Student: The target here is a WRKY domain-containing protein from Mesangiospermae, and the binder is an antibody Fv, a VH paired with a VL. I'd like to learn what makes a design better against this target. These are the sequences.

Target: MDPGHRISFRARSAVEVIDDGYKWRKYGKKSVKDSPNPRNYYRCSTEGCMVKKRVQRDCEDPSYVITTYDGVHNHLRPGVHLLPPP

Starting design: VH: QVQLQESGPGLVKPSETLSLTCTVSGYSISYGNYWGWIRQPPGKGLEWIGSILYDGDTNYNPSLKTRVTISVDTSKNQFSLKLSSVTAADTAVYYCARQHYFEFIDSGSTIVFLDIWGQGTMVTVSS VL: QSALTQPPSASGSPGQSVTISCTGTSSNIGRHNYVSWYQQHPGKAPKLMIYEKLFRPSGVPDRFSGSKSGNTASLTVSGLQAEDEADYYCSSHAGSGILVFGGGTKLTVL

Predicted complex (target, then binder):
């Protein structure tokens, strides 16, 4: 039984949204109870693609951004890859 | 669109300092990835020299660290390499590259890779 | 004096498969689960080919694939074509933000 694909990684970044070569539309922002850092929610802009992305600065080391992907893209990335999807 | 271009003198005398600059276009050097220097002696393999983050944080190849300084100038969208006390063994093609580092949360695994490279510049150390 | 060991050469005929190995230690490949691979044609800069179960960059043919077991990573090139003739380098994080390369493998298409 596959409950859905979810991968999380962190990377040091001055900007919160790391360029992964996909186009995203922001659809939410939530405060997180035990964190000074909000979580931002994105949906893939490609029609018919259901992949979602969540982005939040790491509460223990805010030089890191934590990115979580839910789902697998049903389309190719444009051009040459700039970053691997995790 | 993202392009990296190395520049600097192609000839350096022994015992002097090799100095190169990488100019980044189409991408802000202040994004959260690292910026790396790699070299390749003629007919030989790749050797990673070191990397720098936009805030000045550096990592150096231990075999070179006493002679290497990497710096960043965010206002010019450039980063630079200095290698002191050069000898003929430092003759190589020098590349700059965009370097990424990811830590996967669940597994603790890492990946480090260089996705965009400059075209390279030959530096000859000649007495 | 490469931190990662690759065979110096490999060869295959057009349409066949070849596998290039990259052997490290428990402190690099064996500890950090992902290895990156680079293709370099003569006179050109290396090109990233990342090949683990993780992903293959857009524009890289799916006949390039990677695998890893223990301290050894492998790049497999199937359906060999003339343009695959190049030098291939593996690379791994070696801890503390340090990156190491293999010594390179010259792939010849016969």
């Amino acid at each position: 039984m596959d409950p859905g694909h979810r991968i999380s990684f962190r990377a040091r970044s001055a900007v919160e949204v790391i360029d992964d070569g996909y186009k995203w539309r922001k659809y939410g922002k939530k405060s997180v109870k035990d964190s000074p850092n909000p979580r931002n929610y994105y949906r893939c802009s490609t029609e018919g693609c259901m992949v979602k992305k969540r982005v939040q600065r790491d509460c223990e080391d805010p030089s890191y951004v934590i990115t979580t992907y839910d789902g697998v893209h049903n389309h190719l990335r444009p051009g040459v890859h700039l970053l691997p999807p995790p | 669109q993202v392009q990296l271009q190395e520049s600097g003198p192609g000839l350096v005398k022994p015992s002097e300092t090799l100095s190169l600059t990488c100019t980044v276009s189409g991408y802000s050097i202040s994004y959260g990835n690292y910026w790396g220097w790699i070299r390749q002696p003629p007919g030989k393999g790749l050797e990673w020299i070191g990397s720098i983050l936009y805030d000045g944080d550096t990592n150096y190849n231990p075999s070179l660290k006493t002679r290497v300084t990497i710096s960043v100038d965010t206002s010019k969208n450039q980063f630079s390499l200095k290698l002191s006390s050069v000898t003929a063994a430092d003759t190589a093609v020098y590349y700059c590259a965009r370097q990424h580092y990811f830590e996967f949360i669940d597994s603790g695994s890492t990946i480090v890779f260089l996705d965009i490279w400059g075209q390279g510049t030959m530096v000859t150390v000649s007495s | 004096q490469s931190a990662l060991t690759q065979p110096p050469s490999a060869s295959g005929s057009p349409g066949q498969s070849v596998t290039i190995s990259c052997t490290g230690t428990s402190s690099n490949i064996g500890r950090h689960n992902y290895v990156s691979w680079y293709q370099q044609h003569p006179g050109k800069a290396p090109k990233l080919m990342i090949y683990e179960k993780l992903f293959r960059p857009s524009g890289v043919p799916d006949r390039f694939s990677g695998s890893k077991s223990g301290n050894t990573a492998s790049l497999t090139v199937s359906g060999l074509q003339a343009e695959d003739e190049a030098d291939y380098y593996c690379s791994s994080h070696a801890g503390s933000g340090i990156l190491v390369f293999g010594g390179g493998t010259k792939l010849t298409v016969l």

How does the starting design sit on the target?

Tutor: One caution first: the structures and binding outcomes we discuss are all computed, and none has been measured at the bench. Residues are numbered straight along each chain, H: and L: mark the binder's heavy and light chains, and a residue without a prefix belongs to the target.

The heavy chain does most of the work. In CDR-H3, the backbones of H:E103 and H:I105 hydrogen-bond with the backbones of R10 and S8, in a strand of the target. H:E103 also forms a salt bridge with R10, while H:F102 and H:F104 lie against F9 and its neighbors. In CDR-H2, H:D55 and H:D57 both form salt bridges with R12, H:L53 rests on R12, and H:Y54 covers A14. H:Y31 in CDR-H1 covers V15, and H:R98 and H:D115 lie against L82. The light chain reaches the target's C-terminal end: L:F55 contacts R77, H81 and P85, L:P57 touches H81, and the L:S58 side chain hydrogen-bonds to the backbone of G79.

Student: The first candidate carries L:F55->G. That removes the whole aromatic ring from CDR-L2, the one resting on R77, H81 and P85. What happens?

Tutor: The mutation is computed to be neutral, so the starting design remains the working design. G55 keeps no lasting contact with the target, though H:Y27 picks up one with D19. Since the ring can go at no predicted cost, its contacts probably contribute little in this pose.

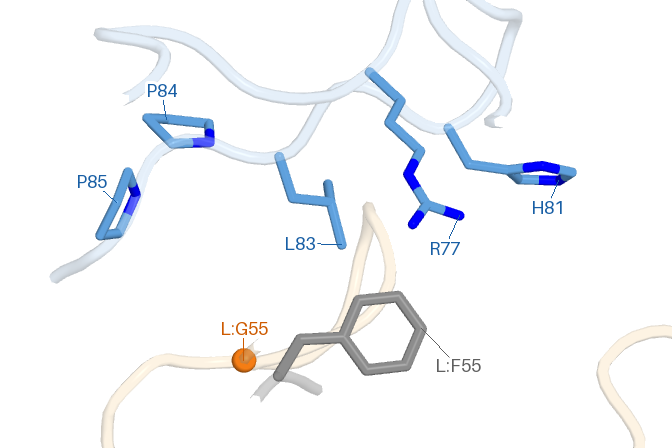
Close-up of L:F55->G, with the old side chain in gray, the new residue in orange and the target's R77, H81, L83, P84 and P85 in blue. Each close-up shows one of several predicted models, with close polar atoms joined by dashes; some don't hold up in repeat predictions, and the text doesn't count them.

Student: Now H:Y31->W + H:I116->V. Y31 covers V15 from CDR-H1, while I116, in CDR-H3, has no lasting contact with the target. Does a bigger ring help?

Tutor: Neither ahead nor behind in the prediction, so the working design stays. W31 still covers V15, V116 is as remote from the target as I116 was, and L:F55 loses its contact with H81. A likely reading is that V15, being small and nonpolar, accepts either aromatic side chain.

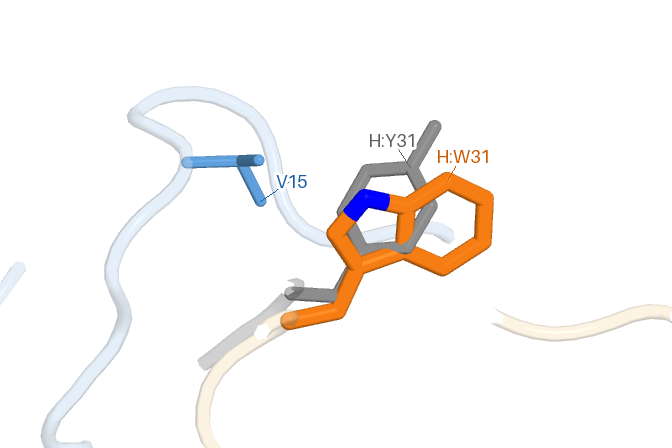
Close-up of H:Y31->W beside the target's V15.

Student: Next, H:N33->K + H:I105->R. N33 only grazes R12, but I105 is central: its backbone hydrogen-bonds with that of S8, and its side chain lies against S8, F9 and R10.

Tutor: This candidate comes out behind in the prediction and is set aside. The backbone hydrogen bond to S8 survives, and R105 now lies against S8, F9 and I66, but not R10. The K33 side chain hydrogen-bonds to the backbone of D19. L:F55 gains V80 and L:S58 gains P78, while H:F102 loses P84. Both mutations add positive charge near a target surface that already presents R10 and R12, so repulsion may be the cause. The two were changed together, so the blame can't be divided.

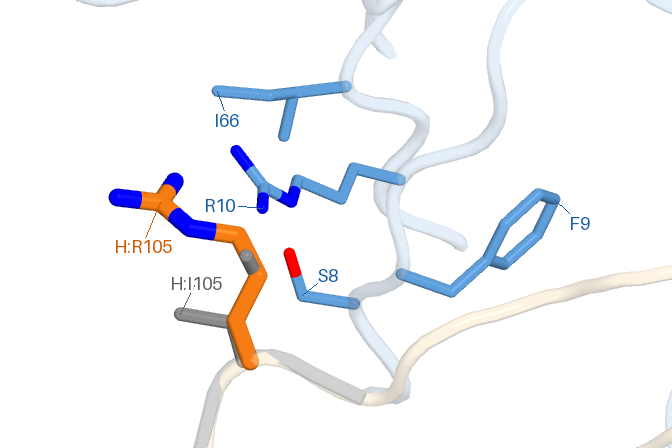
Close-up of H:I105->R with the target's S8, F9, R10 and I66.

Student: Then H:D57->V + L:P57->F. On the heavy chain, D57 is one of the two acids in salt bridges with R12. On the light chain, P57 touches H81. Does losing an acid hurt?

Tutor: Not by this computation: the candidate is level with the working design, which is kept. V57 merely grazes R12, F57 lies against V80 instead of H81, and L:F55 loses H81. H:D55 still holds its salt bridge with R12, which may be why the second acid can be spared. A small loss on one chain offset by a small gain on the other would look the same, though.

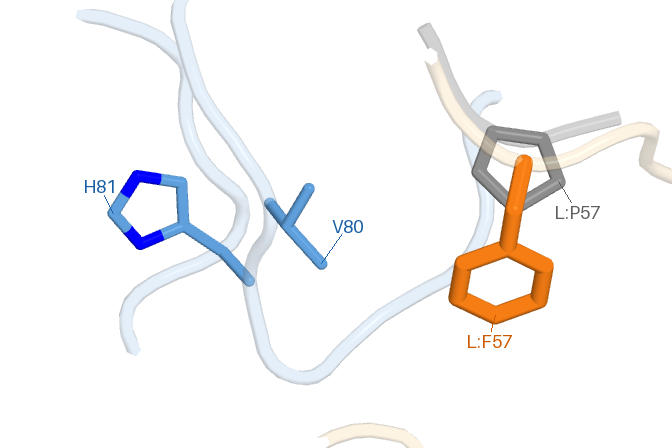
Close-up of L:P57->F with the target's V80 and H81.

Student: H:F102->L stands alone. F102 has broad contacts, with F9, A11, L83 and P84. What does a smaller, non-aromatic side chain do there?

Tutor: It is predicted to stabilize the complex, by a clear margin, and it becomes the new working design. Oddly, L102 keeps only F9 from that list, and L:F55 loses H81 as well. Fewer contacts don't explain a gain, so the reason stays open. As the only mutation, though, F102->L does earn the credit.

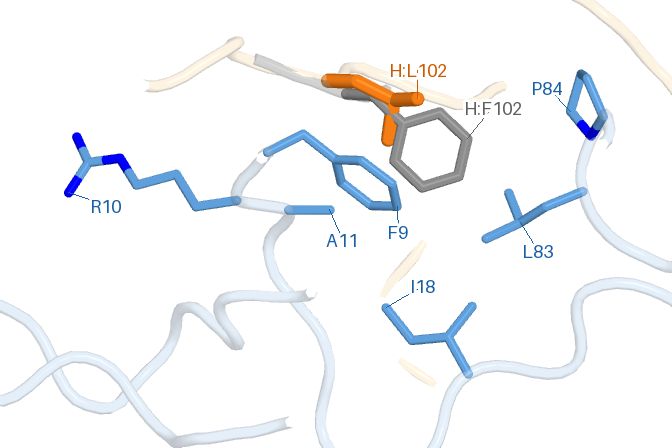
Close-up of H:F102->L with the target's F9, R10, A11, I18, L83 and P84.

Student: On that new working design, H:N33->Q + H:F113->Y. N33 grazes R12, and F113, late in CDR-H3, rests on L83.

Tutor: No real change is predicted, and the working design stands. Q33 brushes R12 and I18, and Y113 makes only light contact with L82 and L83. The binder also settles a little differently on the target, and H:R98 no longer reaches L82. Both mutations are modest, each adding a little size or polarity at a lightly used position, which fits a flat result.

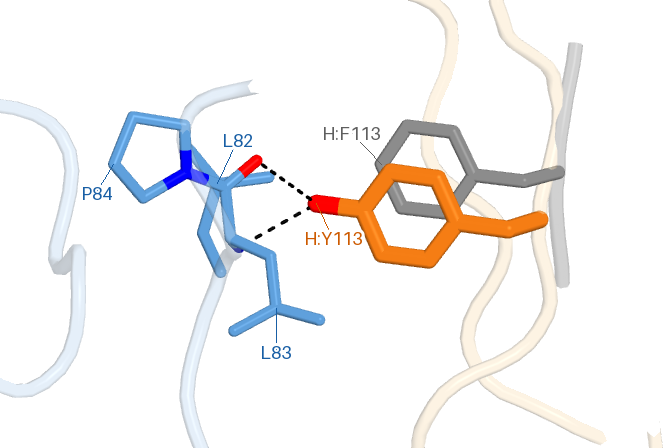
Close-up of H:F113->Y with the target's L82, L83 and P84.

Student: H:Y27->L + H:Y31->L takes two aromatic rings out of CDR-H1. Y27 just grazes L82, and Y31 covers V15.

Tutor: The pair is computed to be neither favorable nor unfavorable, and the working design carries on. L27 has no lasting contact, while L31 still covers V15. Together with the earlier tryptophan, this suggests that V15 mainly wants a sizeable, largely nonpolar neighbor, aromatic or not.

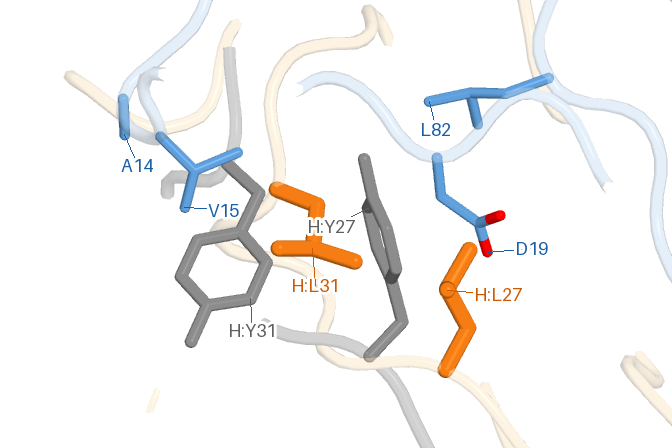
Close-up of H:Y31->L and H:Y27->L with the target's A14, V15, D19 and L82.

Student: Now H:D57->Y + L:Y51->D. D57 again has its salt bridge with R12, and Y51, a light-chain framework residue, rests on P84.

Tutor: Another even result in the prediction, so nothing is carried forward. Neither Y57 nor D51 keeps a lasting contact, the binder's placement moves somewhat, and H:R98 loses L82. Position H:57 has now given up its acid twice, each time alongside a light-chain mutation, with no predicted penalty. That again hints that H:D55 can hold R12 by itself.

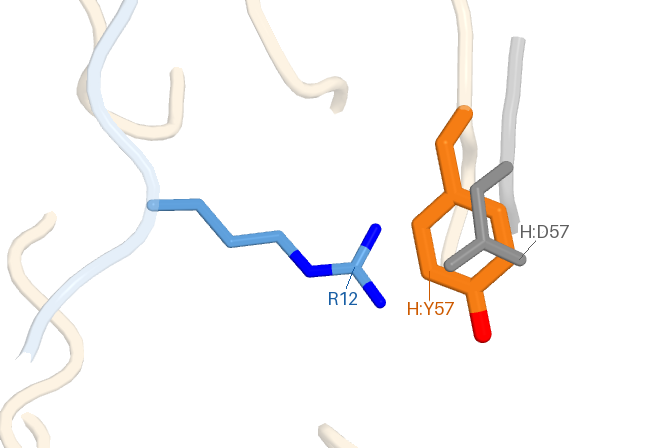
Close-up of H:D57->Y with the target's R12.

Student: H:I111->L is a single mutation in CDR-H3, at a residue with no lasting target contact. Can it matter?

Tutor: Apparently not: it is predicted to leave the complex as it was, and the working design stays. L111 makes no contact either. Swapping one nonpolar side chain for another of the same size, away from the target, gives little reason to expect a change.

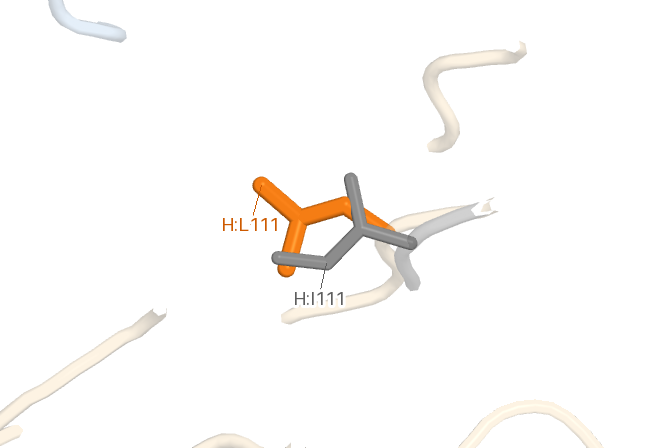
Close-up of H:I111->L, where no target residue is close enough to be drawn.

Student: H:N33->D + H:R98->P, then. N33 grazes R12. In the working design, the R98 side chain lies against L82 and hydrogen-bonds to its backbone.

Tutor: The pair is predicted to destabilize the complex, so it is dropped. P98 still rests on L82 but has lost the hydrogen bond, and D33 lightly touches R12, L82 and L83. There are even gains, with H:V2 reaching V80 and H:Y34 reaching R12. The contacts don't settle which mutation is at fault, and an acid near R12 would not normally be expected to hurt.

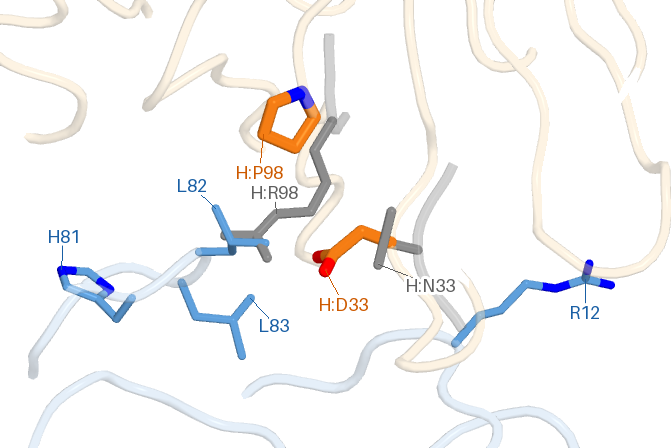
Close-up of H:R98->P and H:N33->D with the target's R12, H81, L82 and L83.

Student: H:D55->Y tests the other acid by itself. D55 forms a salt bridge with R12, as D57 does.

Tutor: This one is computed to be unfavorable, and the working design keeps its aspartate. Y55 still hydrogen-bonds to R12, but the salt bridge is gone, and H:D57 loses its own as well. The backbone of H:Y31 gains a hydrogen bond with that of A14, and L:F55 gains P85, yet neither makes up the predicted loss. The likely reason is charge: R12 is left with neither of its two acidic partners in CDR-H2.

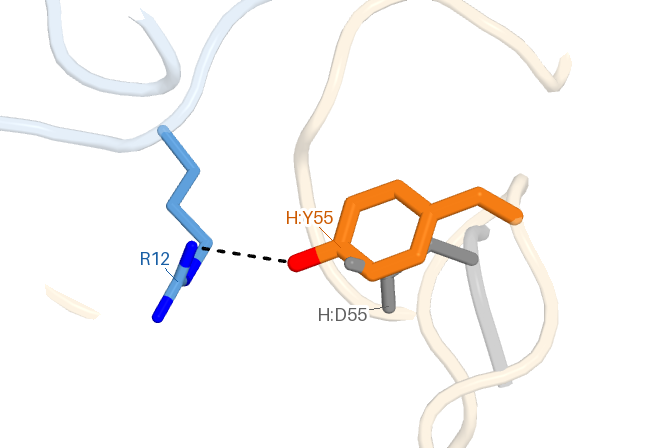
Close-up of H:D55->Y with the target's R12.

Student: Take H:L53->Y + H:D115->G. L53 rests on R12 in CDR-H2, and D115 lightly touches H81, L82 and L83 from CDR-H3.

Tutor: The candidate comes out ahead in the prediction, plainly so, and becomes the working design. Y53 stays on R12, and its side chain adds a hydrogen bond to the backbone of S13. G115 touches nothing. The binder settles into a somewhat different position: the H:Y31 backbone now hydrogen-bonds with the backbones of A14 and V15, H:Y34 hydrogen-bonds to R12, and H:R98 lets go of L82. Tyrosine is both aromatic and polar, so it can do something here that leucine cannot. That is a plausible source of the gain, but D115->G came with it and may share the credit.

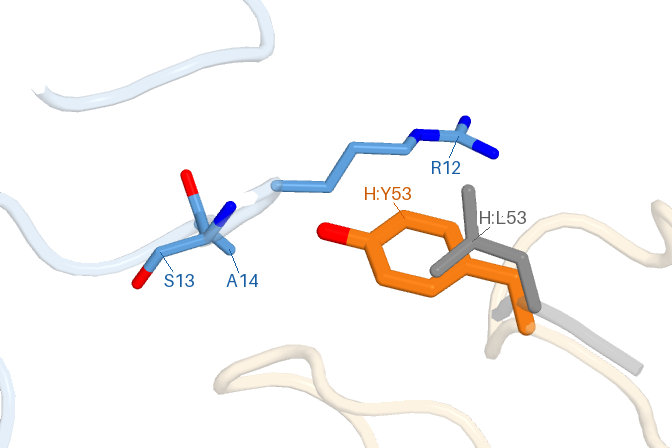
Close-up of H:L53->Y with the target's R12, S13 and A14.

Student: Now H:R98->Q + L:H32->R. In the new working design neither residue has a lasting contact with the target.

Tutor: The pair is predicted to stabilize the complex, again by a clear step, and both mutations are carried forward. Q98 rests on L82, H:Y27 joins it there, and the H:H100 side chain hydrogen-bonds to the backbone of L82. R32 on the light chain still touches nothing. Glutamine is uncharged, so it may sit more easily beside a nonpolar leucine than arginine does. The contacts point to position 98, but the two mutations were never separated.

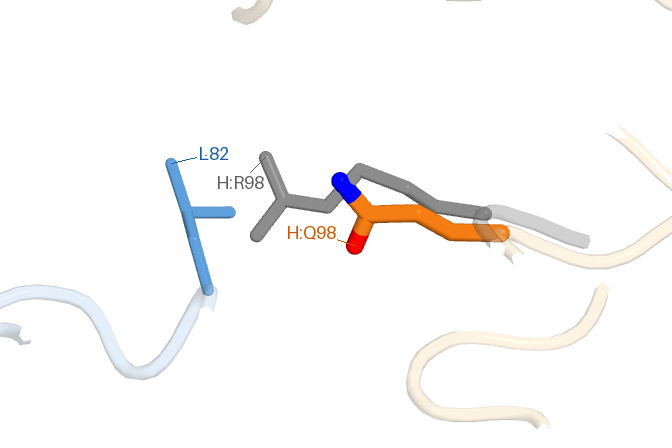
Close-up of H:R98->Q with the target's L82.

Student: H:I111->L + L:I98->R comes next. Neither isoleucine touches the target.

Tutor: The prediction sees no meaningful difference, and the working design is unchanged. L111 and R98 on the light chain are both still out of contact. The simplest inference is that side chains this far from the target have little direct say.

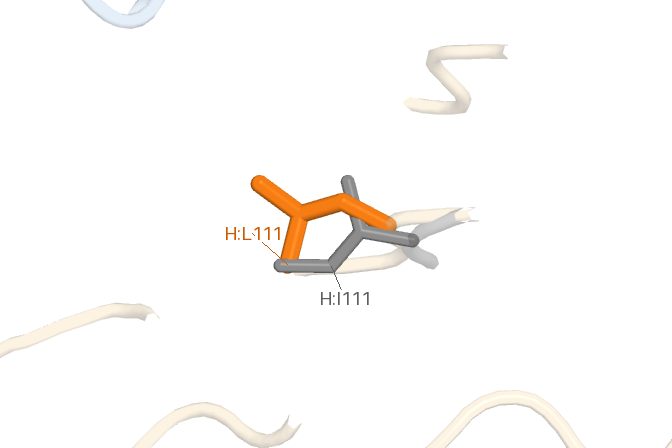
Close-up of H:I111->L, again with no target residue close enough to be drawn.

Student: And H:Y53->K + H:D55->Y? Y53 rests on R12 and its side chain hydrogen-bonds to the S13 backbone, while D55 forms a salt bridge with R12.

Tutor: The candidate falls far behind in the prediction, and the working design is retained. The model can't place this binder reliably on the target, so there are no new contacts to interpret. Charge is the likely problem, since a positive lysine replaces tyrosine near R12 just as an acid disappears. D55->Y was also unfavorable alone, in an earlier working design, but how much each mutation contributes here is unknown.

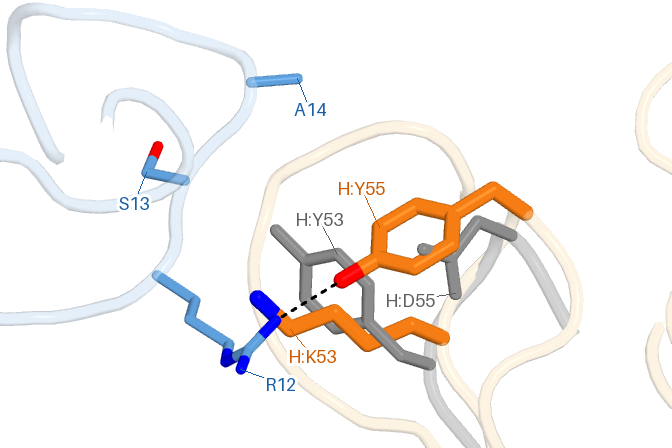
Close-up of H:Y53->K and H:D55->Y with the target's R12, S13 and A14.

Student: So which design is the overall best?

Tutor: The last working design, which carries H:F102->L, H:L53->Y, H:D115->G, H:R98->Q and L:H32->R. It is predicted to be far better than the starting design, though the model is only moderately confident in its interface.

Final design: VH: QVQLQESGPGLVKPSETLSLTCTVSGYSISYGNYWGWIRQPPGKGLEWIGSIYYDGDTNYNPSLKTRVTISVDTSKNQFSLKLSSVTAADTAVYYCAQQHYLEFIDSGSTIVFLGIWGQGTMVTVSS VL: QSALTQPPSASGSPGQSVTISCTGTSSNIGRRNYVSWYQQHPGKAPKLMIYEKLFRPSGVPDRFSGSKSGNTASLTVSGLQAEDEADYYCSSHAGSGILVFGGGTKLTVL

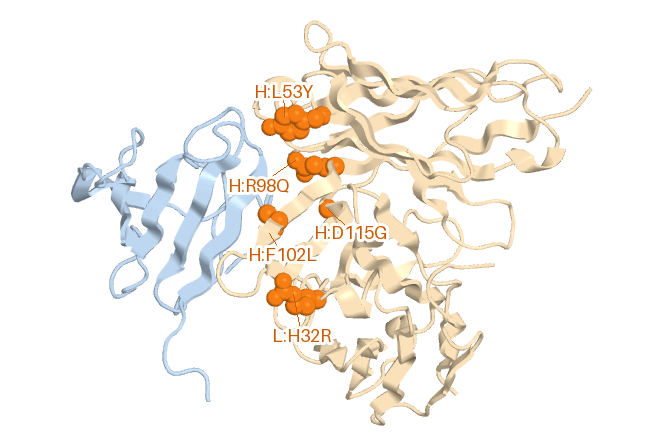
The whole final complex, with the target in pale blue, the binder in pale orange and the side chains that differ from the start as orange spheres.

Student: What does this target want from a binder, then?

Tutor: Start with R12, which the predictions favor meeting with negative charge. H:D55 is the acid to keep: replacing it with tyrosine is unfavorable alone and part of the worst result in company. H:D57 also pairs with R12, but valine and tyrosine are both tolerated there in paired tests where D55 remains. Beside them, tyrosine at H:53 looks better than leucine, and lysine looks risky, though each was tested only with a partner.

Next comes the strand around S8 to R10. H:E103 and H:I105 line up with it backbone to backbone, and E103 adds a salt bridge with R10. Neither E103 nor H:F104, which covers I7 and F9, was varied, so their value is inferred from contacts alone. At H:105 a nonpolar side chain seems safer than arginine, with the doubt that H:N33->K came along. At H:102, leucine is favored over phenylalanine, the clearest single gain we have.

V15 accepts tyrosine, tryptophan or leucine from H:31. Near L82, the predictions favor glutamine at H:98, while proline appeared only in a losing pair; both readings are tentative. At H:33, glutamine is tolerated, while lysine and aspartate each appear in unfavorable pairs.

The light chain looks more forgiving. L:F55 could become glycine in the starting design without predicted loss, and L:Y51 and L:P57 tolerated changes in paired tests. H:111, away from the target, seems indifferent to leucine.

In short, the predictions favor keeping acid opposite R12, a polar aromatic next to it and a well-aligned CDR-H3 strand, and avoiding added positive charge near R10 and R12.